Designing an antibody Fv against a bacterial AsnC family transcriptional regulator

The site on this bacterial AsnC family transcriptional regulator posed a problem of mixed chemistry. Acidic and basic side chains lay among small nonpolar patches, spread over a helix, a strand and nearby loops. A binder had to cover the nonpolar surface while giving partners to the polar groups it took out of water.

Target sequence: MGLRAYLLIRIADDVSREQAEKALRQVEGMPEVDFADPVVGSYDLVVMVETAQNAGAVAEQICRLAWVKSLEILKITTSFERHRAPAA

Starting Fv: VH: EVQLVESGGGLVQPGGSLRLSCAASGFTLSDYAMHWVRQAPGQGLEWVAYISTYRGSTSYADSVKGRFTISADTSKNTAYLQMNSLRAEDTAVYYCARDIGEDEAYVIYGALAYWGQGTLVTVSS VL: DIQMTQSPSSLSASVGDRVTITCRASQSIDYRLAWYQQKPGKAPKLLIYSADRLQSGVPSRFSGSRSGTDFTLTISSLQPEDFATYYCQQHGGDPPLLTFGQGTKVEIK

Computed backbone of the complex, before any changes:
Amino acid sequence: MGLRAYLLIRIADDVSREQAEKALRQVEGMPEVDFADPVVGSYDLVVMVETAQNAGAVAEQICRLAWVKSLEILKITTSFERHRAPAA
Amino acid sequence: EVQLVESGGGLVQPGGSLRLSCAASGFTLSDYAMHWVRQAPGQGLEWVAYISTYRGSTSYADSVKGRFTISADTSKNTAYLQMNSLRAEDTAVYYCARDIGEDEAYVIYGALAYWGQGTLVTVSS
Amino acid sequence: DIQMTQSPSSLSASVGDRVTITCRASQSIDYRLAWYQQKPGKAPKLLIYSADRLQSGVPSRFSGSRSGTDFTLTISSLQPEDFATYYCQQHGGDPPLLTFGQGTKVEIK
């Protein structure tokens, strides 16, 4: 069970800059969010979450938000996993 | 293998109550959002209710709000739909369904990947 | 509320035909749309999610596309086992409520 994770988010196509800044504030207001940073590249937002139980539940809550186009979860581990996950 | 098995359907009079169960196997219920969807005889699909993994938050269709309550018992790996003040228009096959959830790294909400076979609720005087 | 207008309500086609079914959302839902197949007496089966992503185990003759608020399910070469009713379903609202289209019955001649 992952207690910490990075969430890599693409923002929905129709979201204005003003709406995106509001969305950032919404995410930053969640108690489980350590940080949320707008980024340039393949994603629009990187969010670090830390939770007592299940980082996946925090990811589901954020994924439900209308401004989220897609969300990938990268669960933080204490050791390297050398095997790749099966392709989606 | 993911399986969902609904139970608790039957014949009930208008104004009565009924509790449906959705027994889950092959996954941990608390890891996925769960839904109820119904289909009246000869009609289309109608979403009824959903329970989130995040703090157990719930949502309901307007047609059932105030009368139906979705819940989950993680110790039994079972979701429930408590239906009160039943009306004739509630007659339908009721399905429970599971969201995709995590598909490898992707978190996918709102697409119902797994369904039970349904349980019939008939509301008739 | 977001309304889904699905068309046609029914169609008849021959094996091998290209079949298209459309849904239009009453407002923007981005890519938050799924397609389902339902055969008589069975639960629905997810075909397409996120407007254009094929669910595992679904034949590649099924595809989905989006143009603005217009969404299309295409069956490139209809097979006898594709006789069914097809539904679109959105979850773009806030709070996130799910809405199904009214369905399209595909009959094979």
């Amino acid at each position: 069970m992952g207690l910490r994770a990075y969430l890599l988010i693409r923002i929905a196509d129709d979201v204005s800059r003003e709406q995106a800044e509001k969305a950032l504030r919404q995410v930053e207001g969640m108690p489980e969010v350590d940080f949320a940073d707008p980024v340039v590249g393949s994603y629009d937002l990187v969010v670090m979450v830390e939770t007592a139980q299940n980082a996946g539940a925090v990811a589901e809550q954020i994924c439900r938000l209308a401004w989220v186009k897609s969300l990938e979860i990268l669960k933080i581990t204490t050791s390297f996993e050398r095997h790749r996950a099966p392709a989606a | 293998e993911v399986q969902l098995v609904e139970s608790g359907g039957g014949l009930v009079q208008p104004g009565g109550s009924l509790r449906l169960s959705c027994a889950a196997s092959g996954f941990t219920l608390s890891d996925y959002a769960m839904h109820w969807v119904r289909q009246a005889p000869g009609q289309g699909l109608e979403w009824v209710a959903y329970i989130s993994t995040y703090r157990g938050s719930t949502s309901y269709a307007d047609s059932v709000k105030g009368r139906f309550t979705i819940s989950a018992d993680t110790s039994k790996n079972t979701a429930y739909l408590q239906m009160n003040s039943l009306r004739a228009e509630d007659t339908a096959v009721y399905y429970c369904a599971r969201d995709i959830g995590e598909d490898e790294a992707y978190v996918i909400y709102g697409a119902l990947a797994y369904w039970g076979q349904g349980t019939l609720v008939t509301v008739s005087s | 509320d977001i309304q889904m207008t699905q068309s046609p309500s029914s169609l008849s086609a021959s094996v091998g035909d290209r079949v298209t079914i459309t849904c239009r959302a009453s407002q923007s839902i981005d890519y938050r749309l799924a397609w389902y197949q339902q055969k008589p007496g069975k639960a629905p089966k997810l075909l397409i999610y996120s407007a254009d992503r094929l669910q595992s185990g679904v034949p590649s003759r099924f595809s989905g596309s989006r143009s603005g608020t217009d969404f299309t399910l295409t069956i490139s070469s209809l097979q006898p086992e594709d006789f069914a009713t097809y539904y679109c379903q959105q979850h773009g609202g806030d709070p996130p409520l799910l809405t199904f289209g009214q369905g399209t019955k595909v009959e094979i001649k």

All structures and outcomes here were computed, so they are plausible predictions that no experiment has checked. Numbering is sequential along each chain and follows no antibody scheme. Binder residues are marked VH or VL, and each candidate was made from, and compared with, the best design so far.

1. The first candidate changed three residues of VH CDR-H2: Y to D at position 50, T to M at position 53 and Y to T at position 54. It ranked far worse than the starting design. Originally, VH Y50 hydrogen-bonded to target R64, and VH T53 to target E60. The VH Y54 ring lay against target M30, E32, A57, V58 and Q61, with a hydrogen bond to E32. The mutant could not be placed reliably on the target, and no single loss could be blamed.

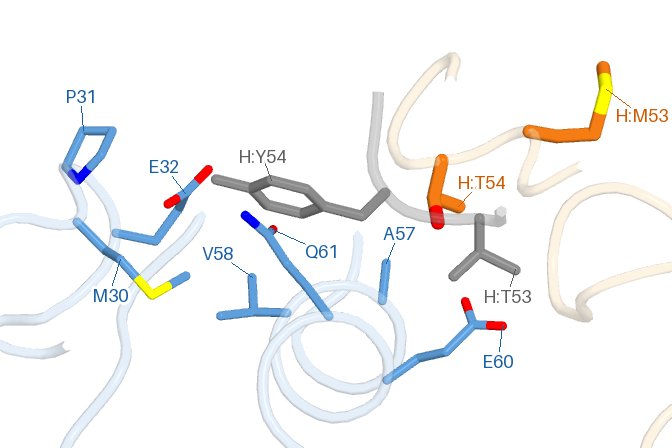
VH Y to T at position 54 and T to M at position 53, with old side chains gray, new ones orange, and target residues, including E32, A57 and E60, blue. Only one of the repeated predictions is pictured each time, with dashes for its possible hydrogen bonds; a bond that most other predictions lack is treated as absent in the text.

2. Next came VH S to W at position 52, R to S at position 55 and D to T at position 103. Together they were predicted to be very harmful. VH S52 had grazed target E60, Q61 and R64, VH R55 had formed a salt bridge with target E32, and VH D103 had no lasting contact. No dependable binding mode emerged, possibly because tryptophan was too large to sit beside the helix.

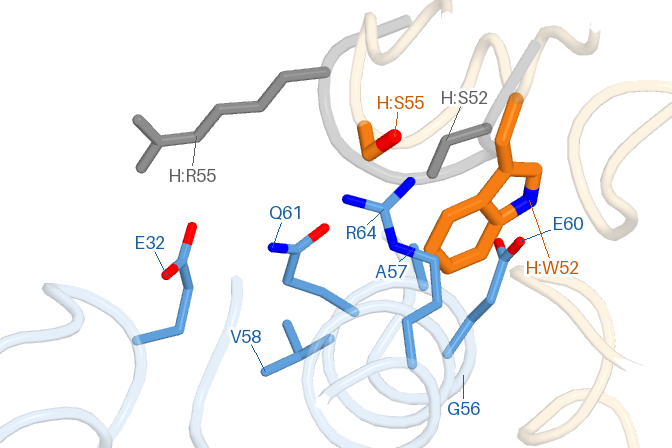
VH R to S at position 55 and S to W at position 52, overlaid on the earlier pose near target E32, E60 and R64.

3. Pairing VH R to K at position 55 with VH Y to R at position 106, in CDR-H3, gave a candidate that scored above the starting design. VH K55 only brushed target P31 and E32, where arginine had made a salt bridge. VH R106 skimmed target L71 and E72, without the tyrosine's packing and hydrogen bond to E72. These lighter contacts did not explain the gain. Both mutations were carried forward.

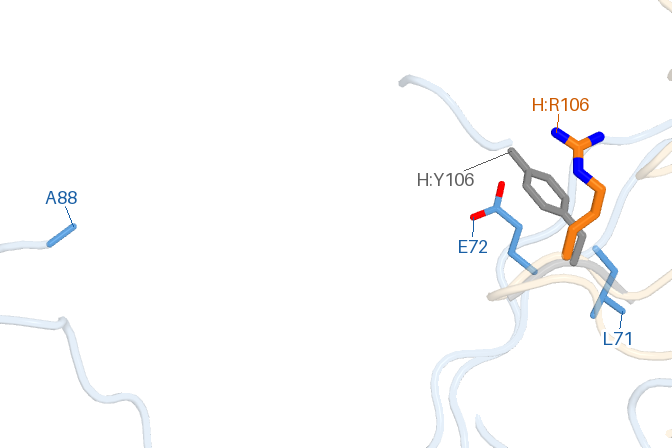
VH Y to R at position 106, beside target L71 and E72.

4. This candidate combined VH Y to I at position 54, VH D to N at position 99 and VL D to G at position 30. It was predicted to destabilize the complex greatly. VH Y54 had covered its patch around target A57, VH D99 had paired with the charge of target R64, and VL D30 had touched target A12 and the D13 backbone. With a ring, a salt bridge and a loop contact removed at once, the modelled orientation became uncertain.

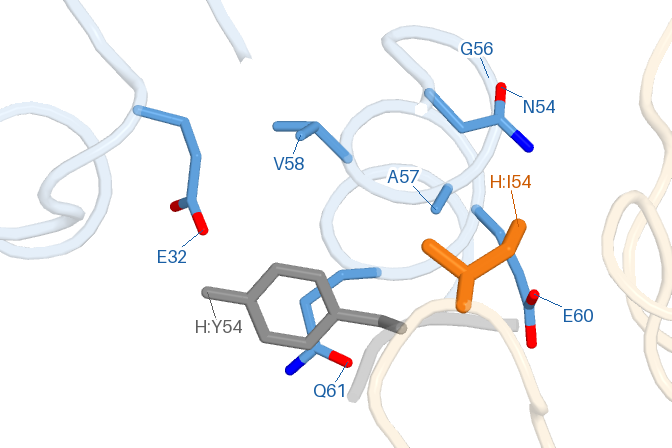
VH Y to I at position 54, overlaid on the earlier pose near target E32, A57 and Q61.

5. The mutations were VH S to D at position 30, VH G to M at position 110 and VL Y to F at position 31. The candidate ranked worse. VH position 30 made no steady contact in either form, VH M110 lost the glycine's marginal approach to target R64, and VL F31 still rested on target K69. Elsewhere, VH D99 now sat near target E60, so repulsion between these acids may have contributed.

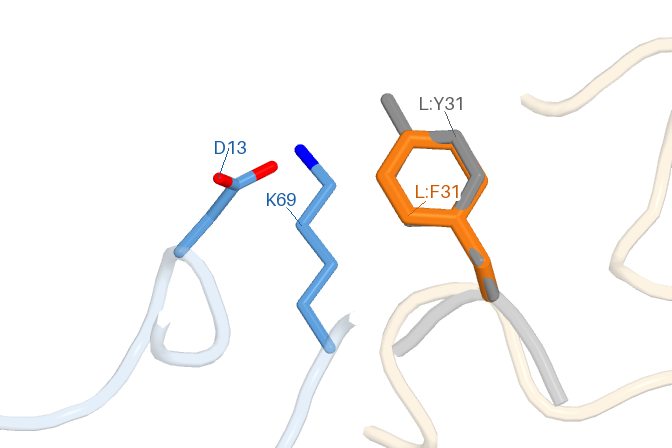
VL Y to F at position 31, with target D13 and K69.

6. In VH, S to N at position 57 accompanied R to Y at position 106 and Y to F at position 109. The set was predicted to be helpful and became the best design so far. VH N57, like the serine, had no stable target contact. The restored VH Y106 lay against target S70 and E72, a fuller contact than arginine had made. VH F109 kept packing against target E60 and R64, though no longer C63. Better strand packing or shedding a hydroxyl could have helped, but the effects were not separated.

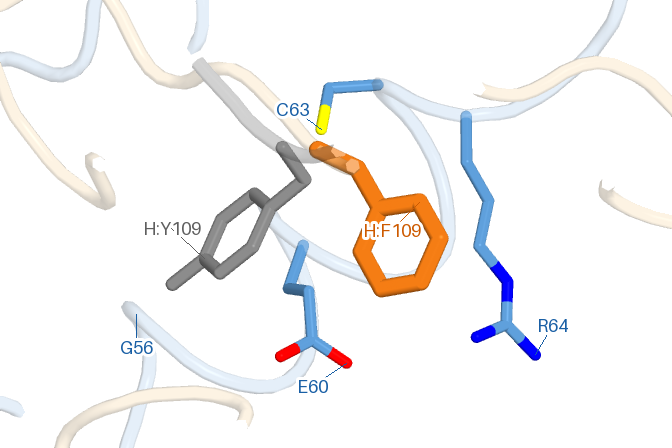
VH Y to F at position 109, beside target E60, C63 and R64.

7. A candidate with VH Y to W at position 106 and F to Y at position 109 scored far below the best design so far. VH W106 covered target S70 and E72 as tyrosine had. VH Y109 kept target R64 but lost E60, and the Fv shifted on the target. Either the larger ring or the returned hydroxyl might have caused the movement.

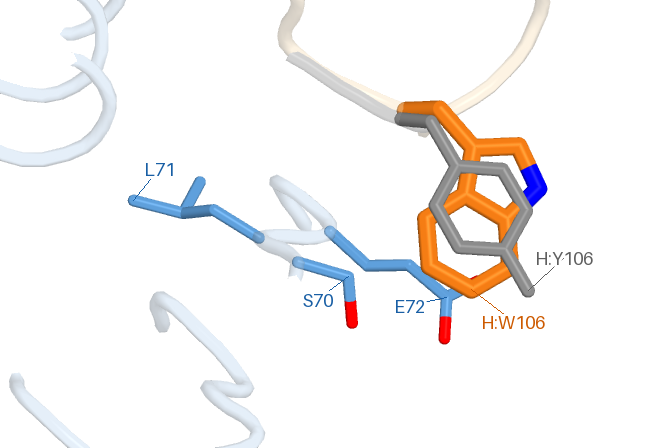
VH Y to W at position 106, with target S70, L71 and E72.

8. VH F to V at position 109 was tried with VL D to Y at position 94, in CDR-L3. The pair was expected to hurt badly. VH F109 had leaned on target E60 and R64, while VL D94 had only just reached target R64 and L65. The new complex had no well-defined arrangement. Valine may have been too short to replace the ring, or tyrosine too bulky for its place.

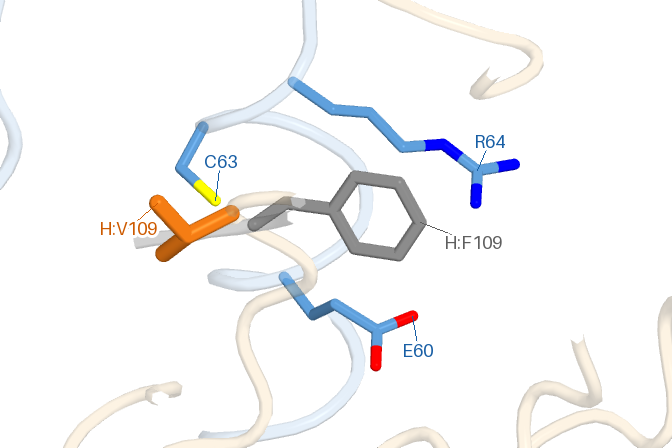
VH F to V at position 109, overlaid on the earlier pose near target E60, C63 and R64.

9. The single mutation VH Y to M at position 106 was predicted to be harmless, but offered no gain and was not kept. Methionine lay against target S70 and E72 just as tyrosine had, suggesting that this contact needed neither an aromatic ring nor a hydroxyl.

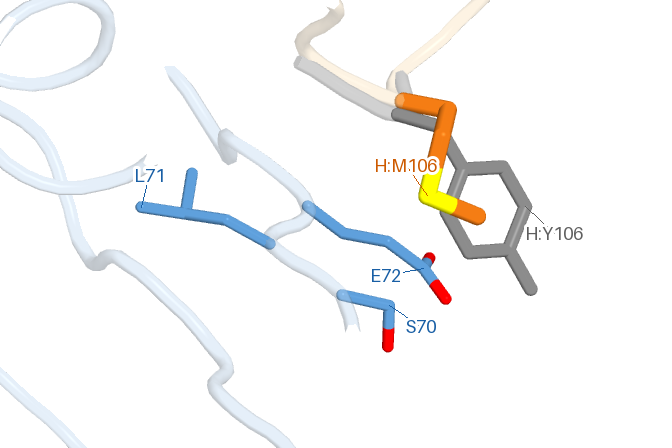
VH Y to M at position 106, beside target S70, L71 and E72.

10. With VH I to P at position 108 as its only mutation, the next candidate ranked far worse. Isoleucine had scarcely met target C63. Proline made no steady contact, and neighbouring VH V107 lost its packing against C63. Proline restricts the backbone and lacks an amide hydrogen, so it probably distorted the stretch of CDR-H3 that ran along the target strand.

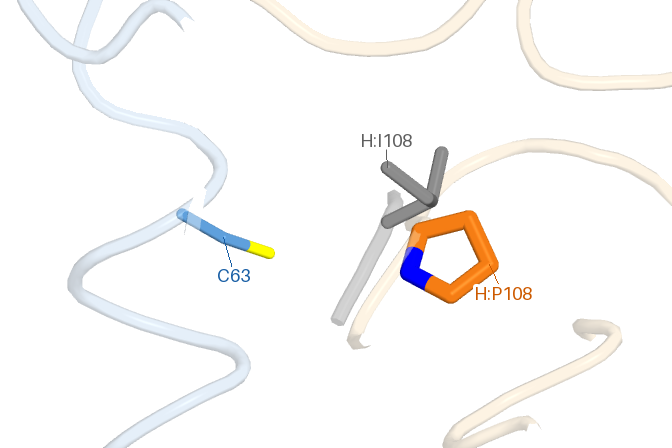
VH I to P at position 108, with target C63.

11. VH Y to R at position 54 and E to D at position 102 were predicted to destabilize the complex severely. VH Y54 had packed against the helix and hydrogen-bonded to target E32, while VH E102 had touched target I73 and formed a salt bridge with K75. No trustworthy placement was found. Arginine may have fitted the ring's patch poorly despite the nearby acid, and the shorter aspartate may not have reached the lysine.

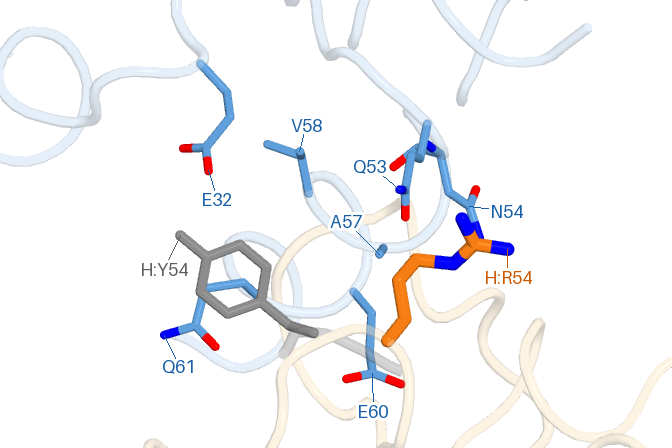
VH Y to R at position 54, overlaid on the earlier pose near target E32, A57 and V58.

12. This candidate carried VH D to H at position 31, VH S to F at position 52 and VL Y to L at position 31. It scored far below the best design so far. VH H31 gained a hydrogen bond to target N54, and VH F52 traded the serine's hydrogen bond to target E60 for packing against E60 and Q61. However, the Fv moved, VH T53 lost its hold on target A57 and E60, and VL L31 left target K69. The new contacts apparently did not repay those they displaced.

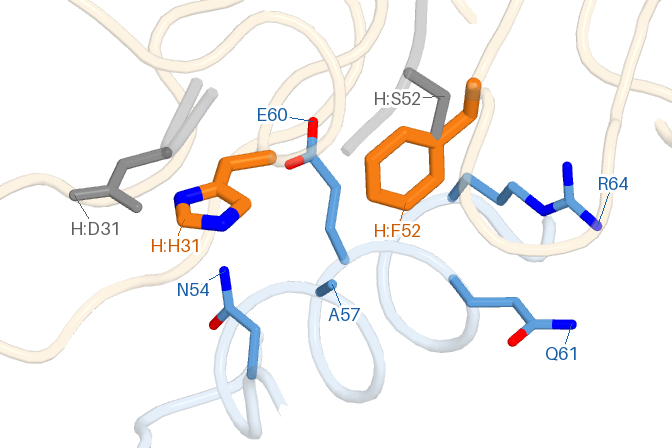
VH S to F at position 52 and D to H at position 31, with target N54, E60 and Q61.

13. In CDR-L1, VL D to L at position 30 was predicted to stabilize the complex, and it was carried forward. Aspartate had rested on target A12 with its charge close to target D14. Leucine kept the A12 contact without the charge. The likely benefit was relief of repulsion, along with a better match to the nonpolar alanine.

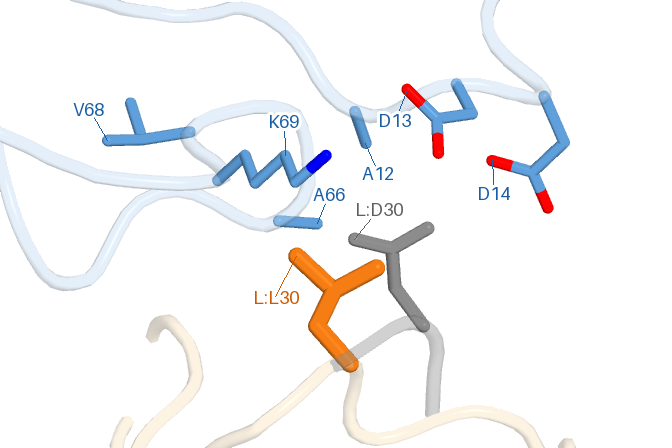
VL D to L at position 30, near target A12, D13 and D14.

14. VH T to S at position 53, together with VL G to S at position 93, ranked about level with the best design so far and was not adopted. VH S53 kept the hydrogen bonds to target E60 but lost the threonine's packing, and VL S93 gave up a faint contact with target R64. New hydrogen bonds joined VH D31 to target N54 and VL R32 to the target R64 backbone. At VH position 53, the hydroxyl seemed to matter more than the methyl.

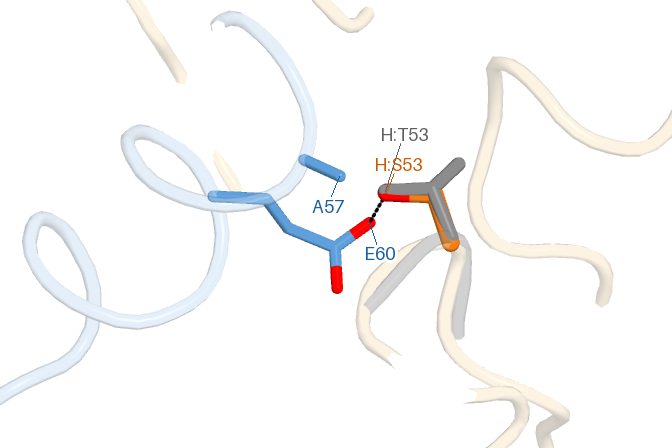
VH T to S at position 53, beside target A57 and E60.

15. The next pair, VH E to R at position 102 and VL R to Y at position 32, was expected to hurt. At VH position 102, the salt bridge to target K75 gave way to adjacent positive charges. VL Y32 preserved the arginine's hydrogen bonds to the backbone of target C63, L65 and V68. The charge reversal was therefore the likelier cause, although it was not tested alone.

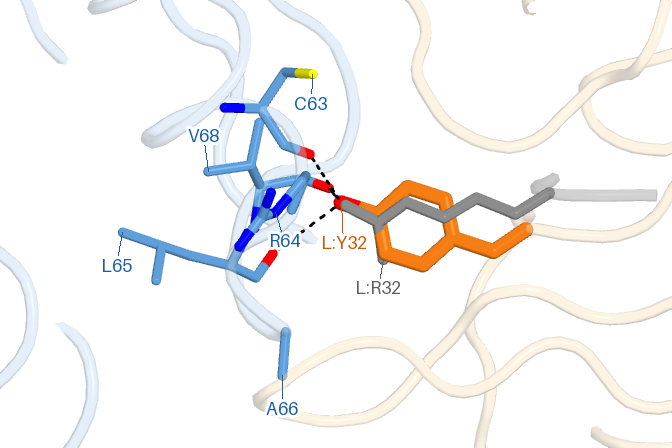
VL R to Y at position 32, with target C63, L65 and V68.

16. VH Y to L at position 106 scored about the same as the best design so far, so tyrosine stayed. The ring had rested on target E72, whereas leucine only grazed S70, L71 and E72. Close packing by this side chain appeared to contribute little.

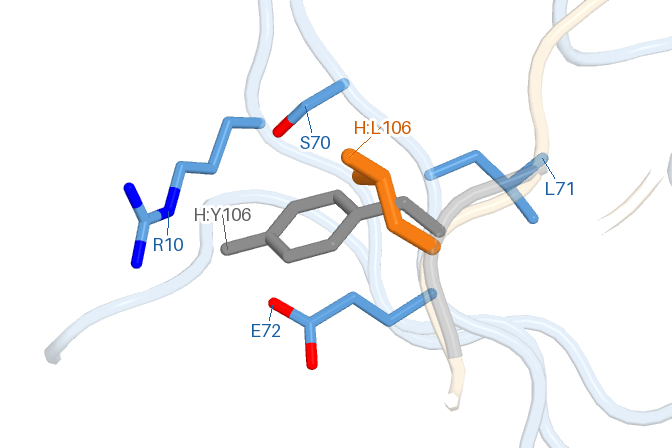
VH Y to L at position 106, near target R10, S70 and E72.

17. Another candidate joined VH Y to R at position 54, VH E to T at position 102 and VL L to F at position 30. It was predicted to be very harmful. It removed the VH Y54 ring from its patch and the charge that paired with target K75, and it enlarged the residue against target A12. Its position on the target was too uncertain to judge the phenylalanine separately.

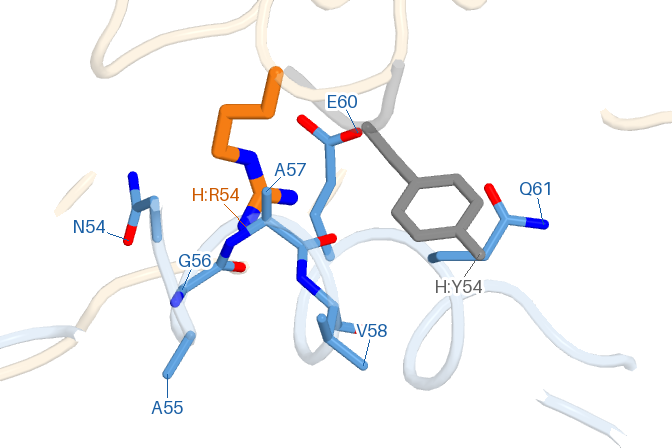
VH Y to R at position 54, overlaid on the earlier pose near target A57, V58 and Q61.

18. VH Y to K at position 54 came with VH F to N at position 109, and the candidate ranked far worse. Both rings had lain against the helix, VH Y54 at target A57, V58 and Q61, and VH F109 at target E60 and R64. No convincing complex was modelled, plausibly because neither polar replacement offered a broad, flat packing surface.

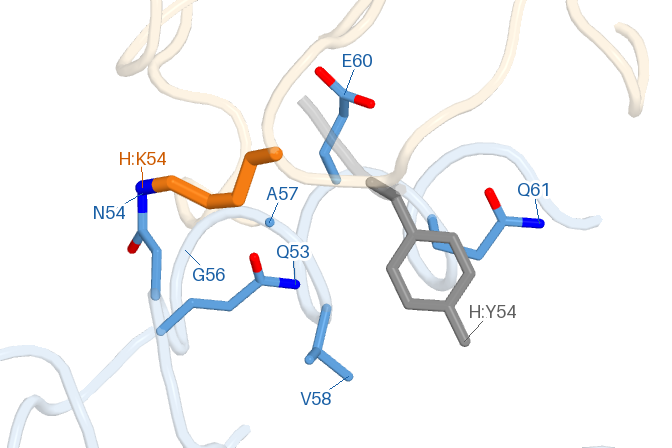
VH Y to K at position 54, overlaid on the earlier pose near target A57, V58 and Q61.

The best design overall was candidate 13, which ranked far better than the start and had a confidently predicted interface. It carried VH R to K at position 55, S to N at position 57 and Y to F at position 109, plus VL D to L at position 30. VH position 106 had returned to tyrosine.

Final Fv: VH: EVQLVESGGGLVQPGGSLRLSCAASGFTLSDYAMHWVRQAPGQGLEWVAYISTYKGNTSYADSVKGRFTISADTSKNTAYLQMNSLRAEDTAVYYCARDIGEDEAYVIFGALAYWGQGTLVTVSS VL: DIQMTQSPSSLSASVGDRVTITCRASQSILYRLAWYQQKPGKAPKLLIYSADRLQSGVPSRFSGSRSGTDFTLTISSLQPEDFATYYCQQHGGDPPLLTFGQGTKVEIK

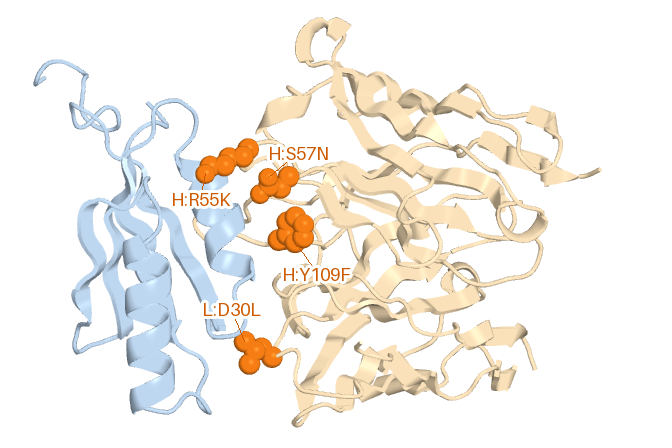
The final complex, with the target pale blue, the binder pale orange and side chains that differ from the start as orange spheres.

Along the target helix, the predictions favored aromatic rings beside small hydrogen-bonding residues. VH Y54 covered the patch from target M30 and E32 to A57, V58 and Q61, and VH F109 lay across target E60 and R64. Every candidate lacking VH Y54 fared far worse, although each carried other mutations. VH S52 and a threonine or serine at VH position 53 hydrogen-bonded to target E60, as VH Y50 did to target R64.

Along the strand, the predictions favored preserving the shape of CDR-H3. VH A105 and V107 paired their backbones with target I73 and L71, and the valine packed among target A59, C63, L71 and I73. VH position 106 accepted tyrosine, methionine or leucine. Around the rim, the preferred design matched the local chemistry: an acid at VH 102 for target K75, a base at VH 55 for target E32 (a salt bridge in the final model), a hydrogen-bond donor at VL 32 for the backbone around target L65, and leucine at VL 30 for target A12.

The predictions argued most directly against proline at VH 108 and an acid at VL 30. Less certainly, because the mutations came in groups, they disfavored bulky residues at VH 52, a positive charge at VH 102, and loss of the rings at VH 54 and VH 109.